# Fitting a minibinder to the delta subunit of ATP synthase

How does a small helical protein cover an oily surface studded with negative charge? Burying hydrophobic side chains is favorable, but a carboxylate that loses its water needs a polar partner in return. Our site poses that problem where strands, loops and helices meet on atp16, the delta subunit of the central stalk of mitochondrial F1F0 ATP synthase from leotiomyceta.

The target: MANMITDINSVQVNISAESGDMGILSNHVPSIEQLRPGPIEIIEENGQTKKFFLAGGFAVVQPNSTLSINAVEGFPLEDFSSEAIKSQIGEAQKIAAGSGSEQDIAEAKIELEVLESLQAAMK

The starting binder, 64 residues long: SIEELIYELARERAEEFMAALREAAEELGFSDERIEALVSPEVFERKFLYVRTLLRAAEEFLRQ

This is the structural model for those sequences.
Amino acid sequence: MANMITDINSVQVNISAESGDMGILSNHVPSIEQLRPGPIEIIEENGQTKKFFLAGGFAVVQPNSTLSINAVEGFPLEDFSSEAIKSQIGEAQKIAAGSGSEQDIAEAKIELEVLESLQAAMK
Amino acid sequence: SIEELIYELARERAEEFMAALREAAEELGFSDERIEALVSPEVFERKFLYVRTLLRAAEEFLRQ
């Protein structure tokens, strides 16, 4: 659900963008940044941190320092199984190495992108 | 079945994402050409696979 982050005016957010350009945005033009699958940290005003893993999304960055994030889906990191991730990586690697149709290989590579990012985030 | 549930959830989330992306691009004044590049079938498939992969890795769906 893309309903996880809708109002973060007073919240610090640490995210990864596909372009890598989440640095200081000039006040010239609002932009849309595609987000890769990855962890997101939300640091609330009271200093508490909430960590989620997002299945990608996009961010709208505006000159007034407003950041709006729309996620395709997200879960707390605690919801994932390290063992299942490891097993699925192994299966996807075999397919990506050429064990199937061109479509199967392409899908496996996308699945690996998610799984490897998720595995890294859980460390 | 759980696989059917995962499929439908992933499809629904990807569709919602594409609609939100299009709306955001329209609000920012993107040209039709830029919008069509952002809201392509390839992007849909990629986001669908992102969600399906996460759902399969979640503890809630692994116990089938």

Every structure and binding change here comes from a computer prediction, with nothing measured at the bench. Each round makes swaps in the incumbent, the best binder so far.

## Helix 3 and its flanks

Round 1 swaps L to I at position 49, Y to R at 50 and E to K at 59. The leucine touches target E107 and I110, the tyrosine lies among P37, A55, G56, I110 and V114, and the glutamate bonds backbone to backbone with D79. Scored against the target, the variant shows a large predicted loss in affinity. No reliable pose emerges, so a charge in the tyrosine's nonpolar seat is only a suspect.

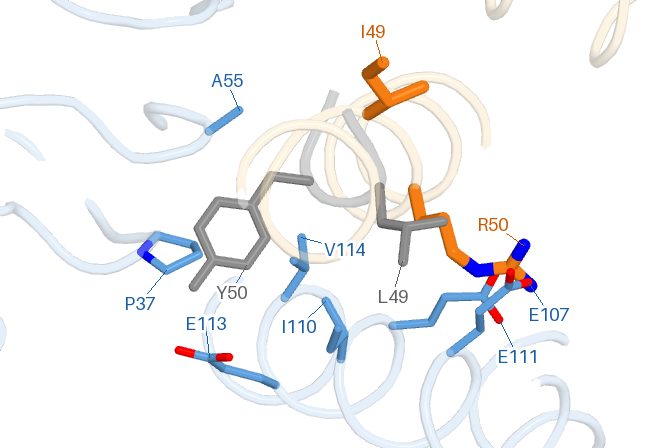
Y to R at 50 and L to I at 49, overlaid on the earlier pose near target P37 and I110, with old side chains gray, new ones orange and target residues blue. Throughout, dashed lines are the polar contacts of just the one model drawn; the description keeps to bonds found in a majority of the models.

Round 2 swaps K to F at position 47, T to W at 53 and L to W at 54. The lysine bonds to target E18 and Q34, the threonine meets E111, V114 and L115, and the leucine sits among F53, A55, F80 and V114. These changes decrease predicted affinity. The binder shifts, F47 lacks the lysine's bonds, and W54 lies against target V72, E73 and F75, perhaps too bulky for the leucine's pocket.

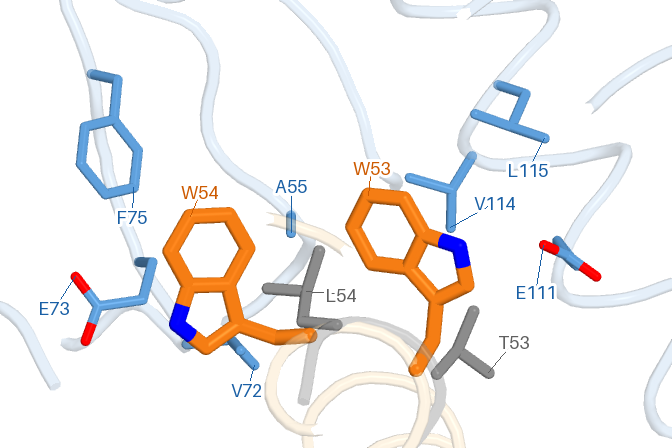
L to W at 54 and T to W at 53 near target F75 and V114, with the old binder overlaid on the new pose.

Round 3 swaps A to W at position 58, a loop residue resting on target F80. Should it be adopted, the target is expected to be held about equally tightly. The tryptophan reaches target F75 and hydrogen-bonds to D79, but added contact brings no clear benefit, and the alanine stays.

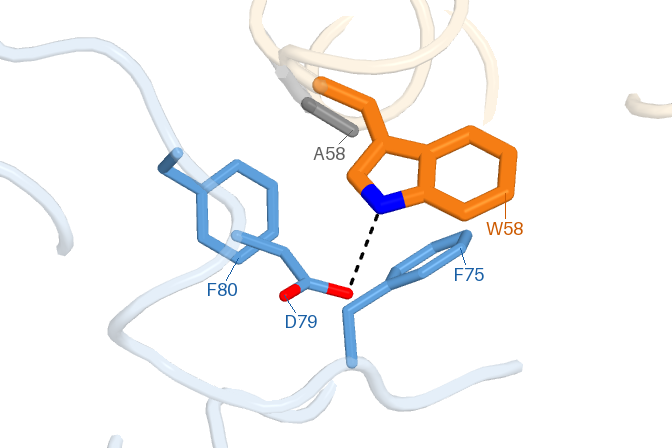
A to W at 58, beside target F75, D79 and F80.

Round 4 swaps R to N at position 13, F to W at 30 and R to I at 56. The arginines pair with target E73 and E111 respectively, and the phenylalanine touches I32. Predicted affinity holds steady, and the incumbent stays. Those salt bridges vanish, so they may be dispensable, or offset by new contacts such as binder K47's bond to the backbone of target A55.

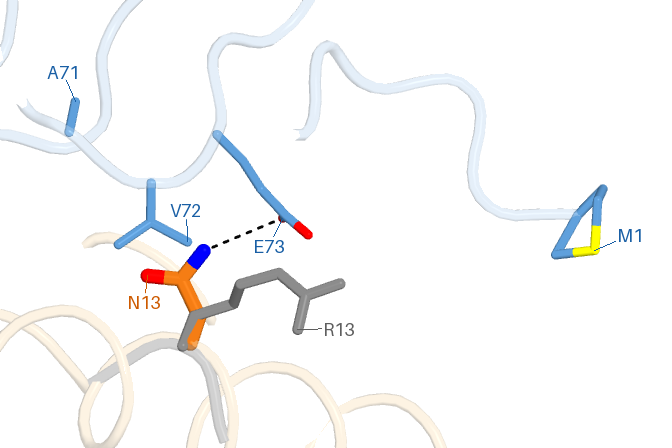
R to N at 13, near target V72 and E73.

## The strand face and the loop around target F80

Round 5 swaps F to Q at position 17, A to N at 57 and A to S at 58. The phenylalanine covers target G57, F58 and V72, while the alanines meet S81's backbone and F80. This version is predicted to bind more tightly and becomes the incumbent. Binder Q17 keeps the ring's neighbors and hydrogen-bonds to target N70, binder N57 bonds to target Q88, and the serine touches target F75. The new polar pairings may help, though no swap can claim the credit alone.

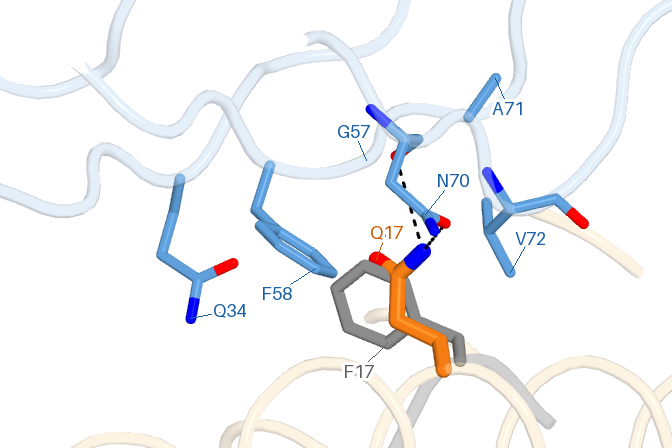
F to Q at 17, among target F58, N70 and V72.

Round 6 swaps A to V at position 14, N to R at 57 and E to D at 59. The alanine grazes target V72, the asparagine meets F80 and Q88, and the glutamate holds D79's backbone. The computed consequence for binding is a large loss. The arginine still bonds to target Q88, but the aspartate lets go of D79, and binder Q17 loses target N70. Those broken bonds may explain the drop.

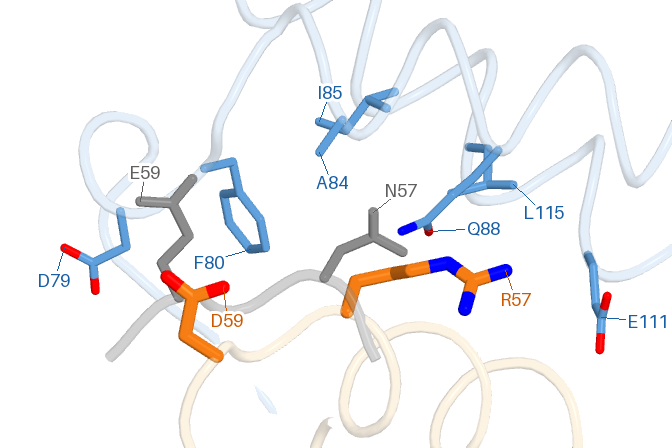
N to R at 57 and E to D at 59, near target D79 and Q88.

## The central pocket and its rim

Round 7 swaps L to M at position 21, which touches target F58, and R to E at 46, which pairs with target E113. The variant shows a loss in predicted affinity. The methionine keeps its neighbor, but the salt bridge disappears, as does binder Y50's hydrogen bond to target E113. Placing one acid beside another is the likely cost.

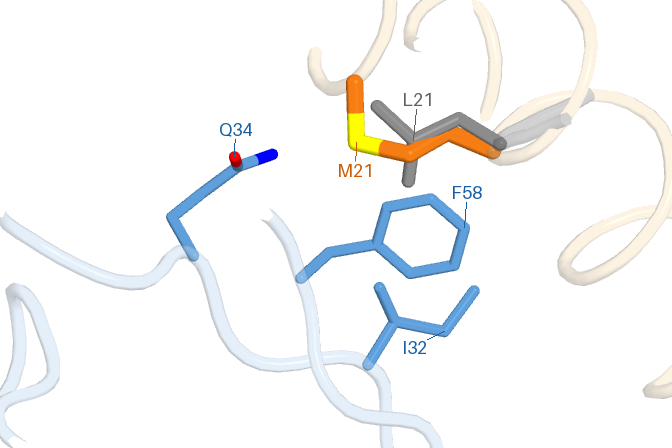
L to M at 21, beside target I32, Q34 and F58.

Round 8 swaps L to I at position 54, in the pocket of target F53, A55, F75 and F80, and F to L at 61, which leans on target F75. Together they sharply decrease predicted affinity. The isoleucine still occupies the pocket, but binder L61 and L55 no longer engage target F75. Branching near the backbone may disturb the fit, though the missing ring could matter too.

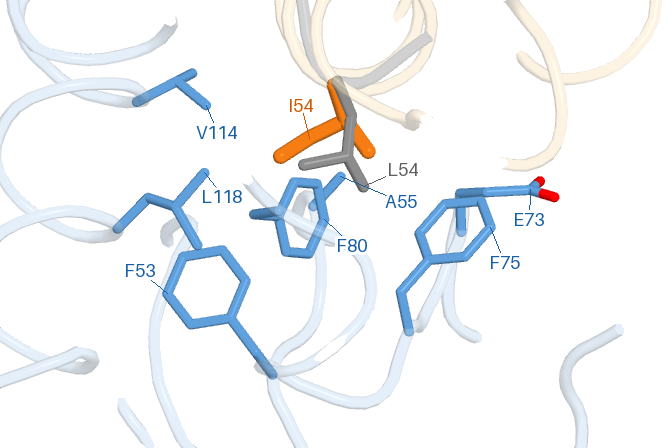
L to I at 54, among target F53, F75 and F80.

Round 9 swaps A to Q at position 20, A to F at 25 and L to F at 54. The alanines touch target F58 and, faintly, I32, while the leucine fills the pocket. With these adopted, the modelled hold is far weaker. Binder F54 spreads toward target E73 and G74, and binder Q17 loses its bond to target N70. Extra bulk may be nudging the helices out of place.

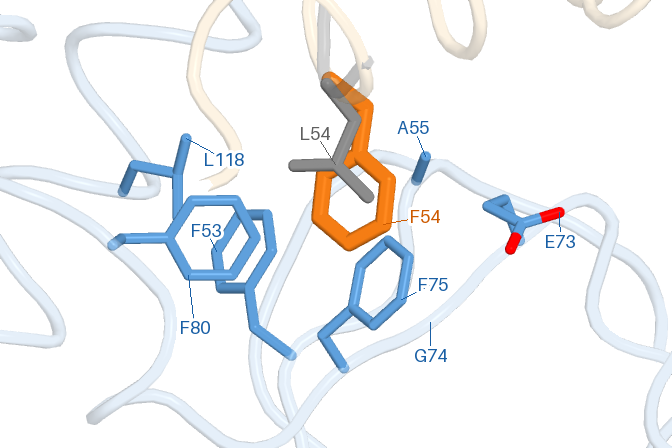
L to F at 54, with target F53, E73, G74 and F75.

Round 10 swaps L to F at position 38, R to M at 46 and Y to F at 50. The leucine brushes target I32 and Q34, while the arginine and tyrosine both bond to E113. Predicted affinity falls. Binder F38 rests on target I32 and F50 keeps most of the tyrosine's packing, but target E113 loses its polar partners, a plausible cause that echoes round 7.

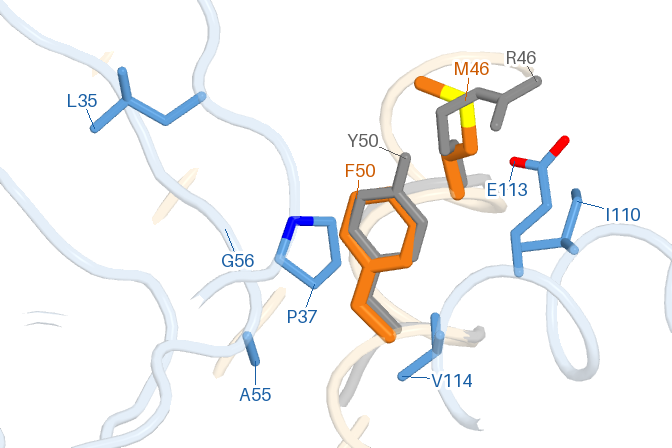
Y to F at 50 and R to M at 46, near target P37, I110 and E113.

Round 11 swaps N to L at position 57, which meets target F80 and Q88, and E to K at 60, whose acid sits near target D79. The result is predicted to bind more tightly and takes over as incumbent. The leucine nestles among target F80, A84, I85, Q88 and L115, while the lysine only skims D79. Better burial and relief of charge repulsion could both contribute.

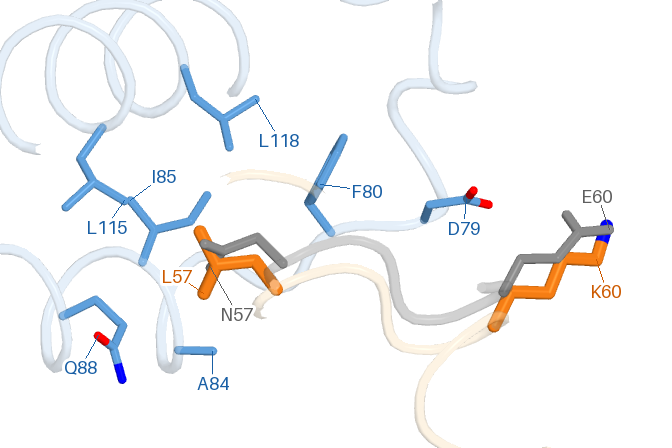
N to L at 57 and E to K at 60, near target D79, F80 and Q88.

Round 12 swaps A to G at position 25, R to Y at 46 and L to K at 54. In this incumbent the alanine grazes target I32, the arginine grazes E18 and I110, and the leucine fills the pocket. The predicted effect on binding is a large loss. The tyrosine meets target I110, but the lysine retains only F75, probably because burying its charge among aromatic rings costs too much.

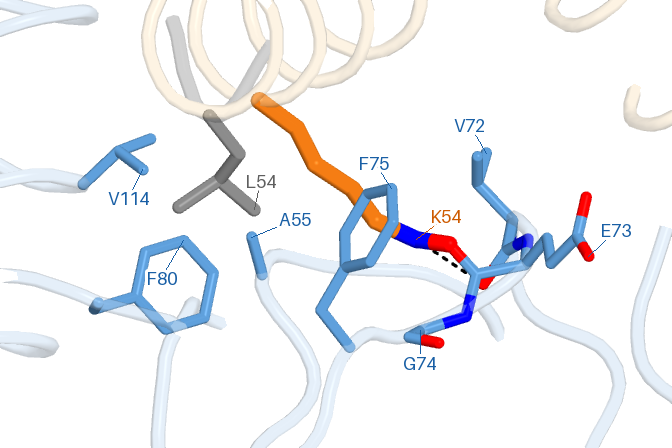
L to K at 54, near target A55, F75 and F80.

## Helix 1 against the strands

Round 13 swaps L to E at position 21, which touches target I32 and F58, and A to G at 25, at the fringe of I32. The variant shows no real change in predicted affinity and is set aside. The glutamate still lies on target F58 and hydrogen-bonds to Q34, perhaps repaying the lost packing.

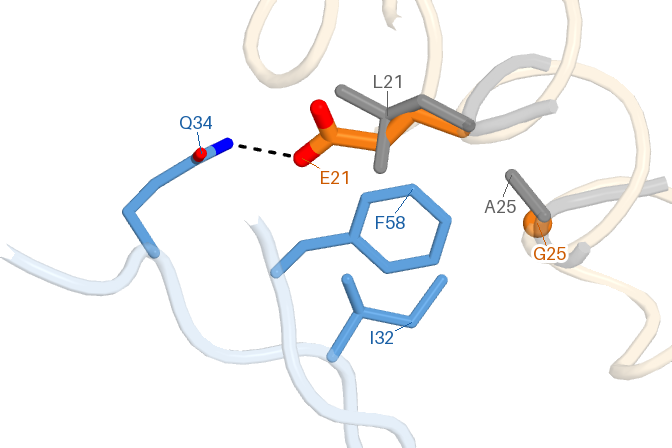
L to E at 21 and A to G at 25, beside target I32, Q34 and F58.

Round 14 swaps Q to R at position 17, where glutamine covers target G57, F58 and V72 and bonds to N70 and F58's backbone. This single change greatly decreases predicted affinity. The arginine lies along target N70, A71 and V72 without those hydrogen bonds. Since phenylalanine and glutamine both fit over G57 and F58, arginine's length or charge is the likely trouble.

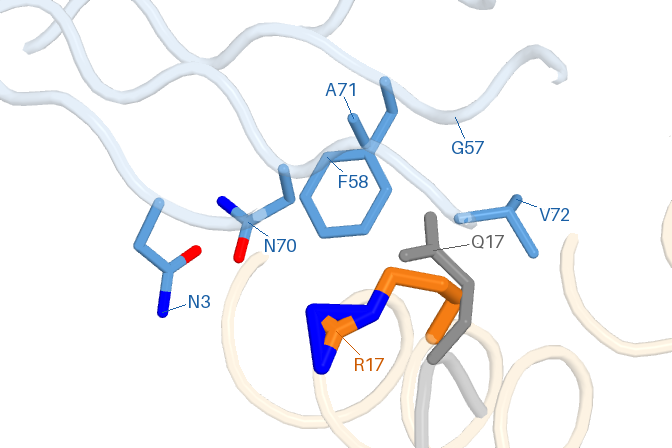
Q to R at 17, among target F58, N70, A71 and V72.

## The edges of the interface

Round 15 swaps L to R at position 49, which lies on target E107 and I110, and E to D at 59, the backbone partner of target D79. Should these be adopted, the target is expected to be held more weakly. Binder R49 pairs with target E107, but binder R52 and R56 lose their bridges to target E107 and E111, and the aspartate disengages. The new bridge may merely displace existing ones.

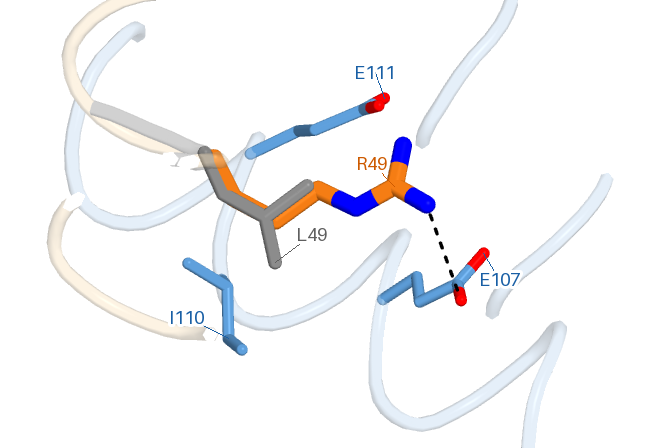
L to R at 49, near target E107, I110 and E111.

Round 16 swaps A to K at position 24, on target F58, and L to I at 49, on target E107 and I110. Computed affinity holds steady, so neither is kept. The lysine also reaches target V60 and the isoleucine E111. This tolerance suggests that round 1's loss stems from position 50 or 59.

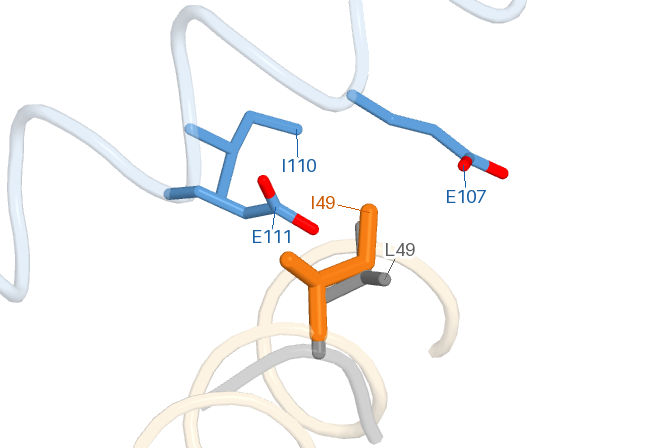
L to I at 49, near target E107, I110 and E111.

Round 17 swaps K to R at position 60, where lysine hardly reaches target D79. This binder is predicted to grip more tightly and becomes the incumbent. The arginine lies against D79 and forms a salt bridge, probably because its longer reach and broad guanidinium group suit that carboxylate.

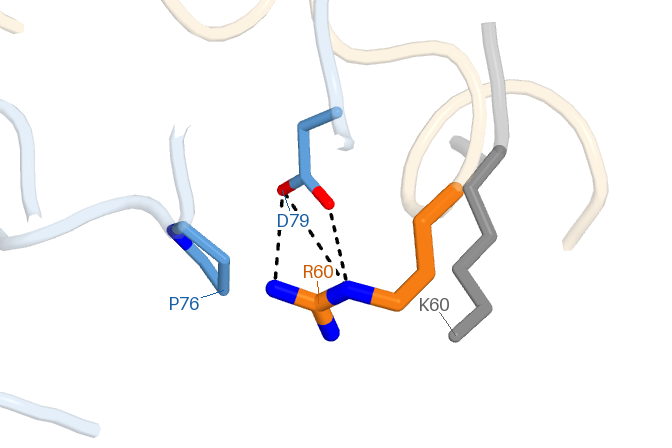
K to R at 60, beside target P76 and D79.

Round 18 swaps A to I at position 20 and A to V at 24, both resting on target F58. The predicted consequence is no real difference, and the alanines stay. The larger side chains meet the same ring, which may already be adequately covered.

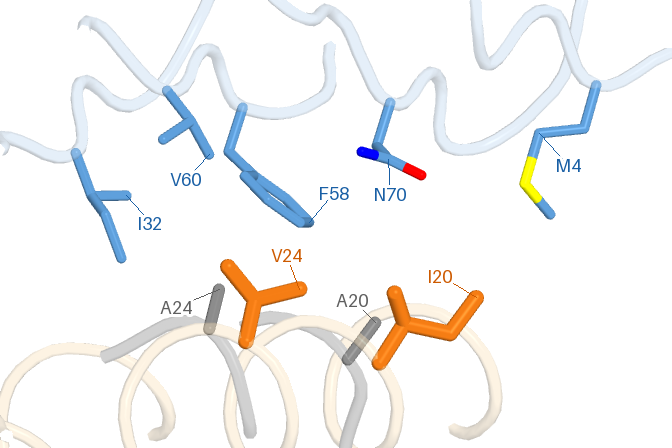
A to I at 20 and A to V at 24, near target F58 and V60.

Round 19 swaps E to F at position 42, a helix 3 residue with no lasting target contact. The variant shows a predicted loss in affinity. The phenylalanine finds no stable partner either, so the contacts leave this unexplained.

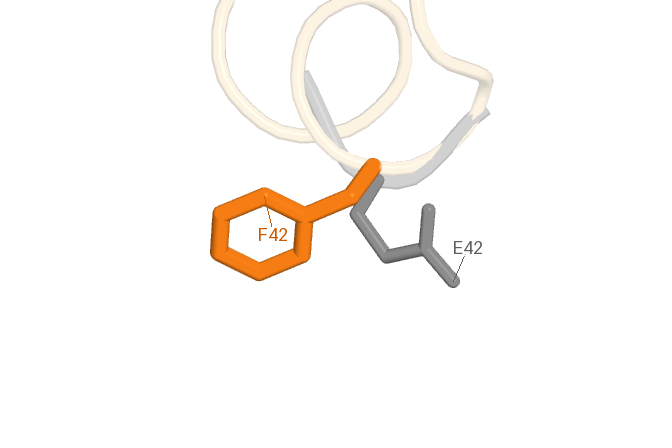
E to F at 42, with no target residue near enough to draw.

## The whole interface

The best design is round 17's, which also carries the swaps of rounds 5 and 11 and is predicted to bind far better than the start. Its new residues are Q17, L57, S58 and R60.

Its sequence: SIEELIYELARERAEEQMAALREAAEELGFSDERIEALVSPEVFERKFLYVRTLLRLSERFLRQ

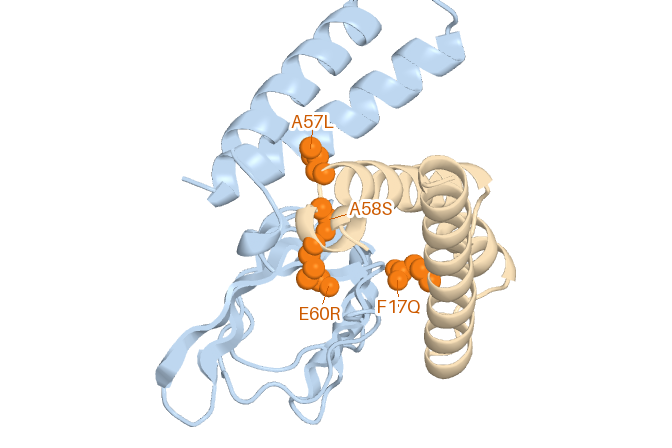
The final complex, with the target pale blue, the binder pale orange and side chains changed from the start as orange spheres.

The predictions favor a snug hydrophobic center on helix 3. Binder L54 fills the pocket of target F53, A55, F75 and F80, and binder L57 extends that cover toward target A84. Every variant with an aromatic, beta-branched or charged residue at 54 fares worse, though each carries other swaps too.

Around that center, they favor well-placed polar partners: binder Y50 and R46 for target E113, a neutral glutamine at 17 for target N70, and arginine at 60 for target D79. Single swaps support arginine over lysine at 60 and glutamine over arginine at 17. Binder E59 also looks worth keeping, since its backbone bond to target D79 disappears with aspartate, again alongside other swaps.

Binder positions 20, 21 and 24, over target F58, appear more forgiving. What the predictions discourage is charge or extra bulk in the central pocket, acids facing the target's acids, and new contacts bought at the cost of established ones.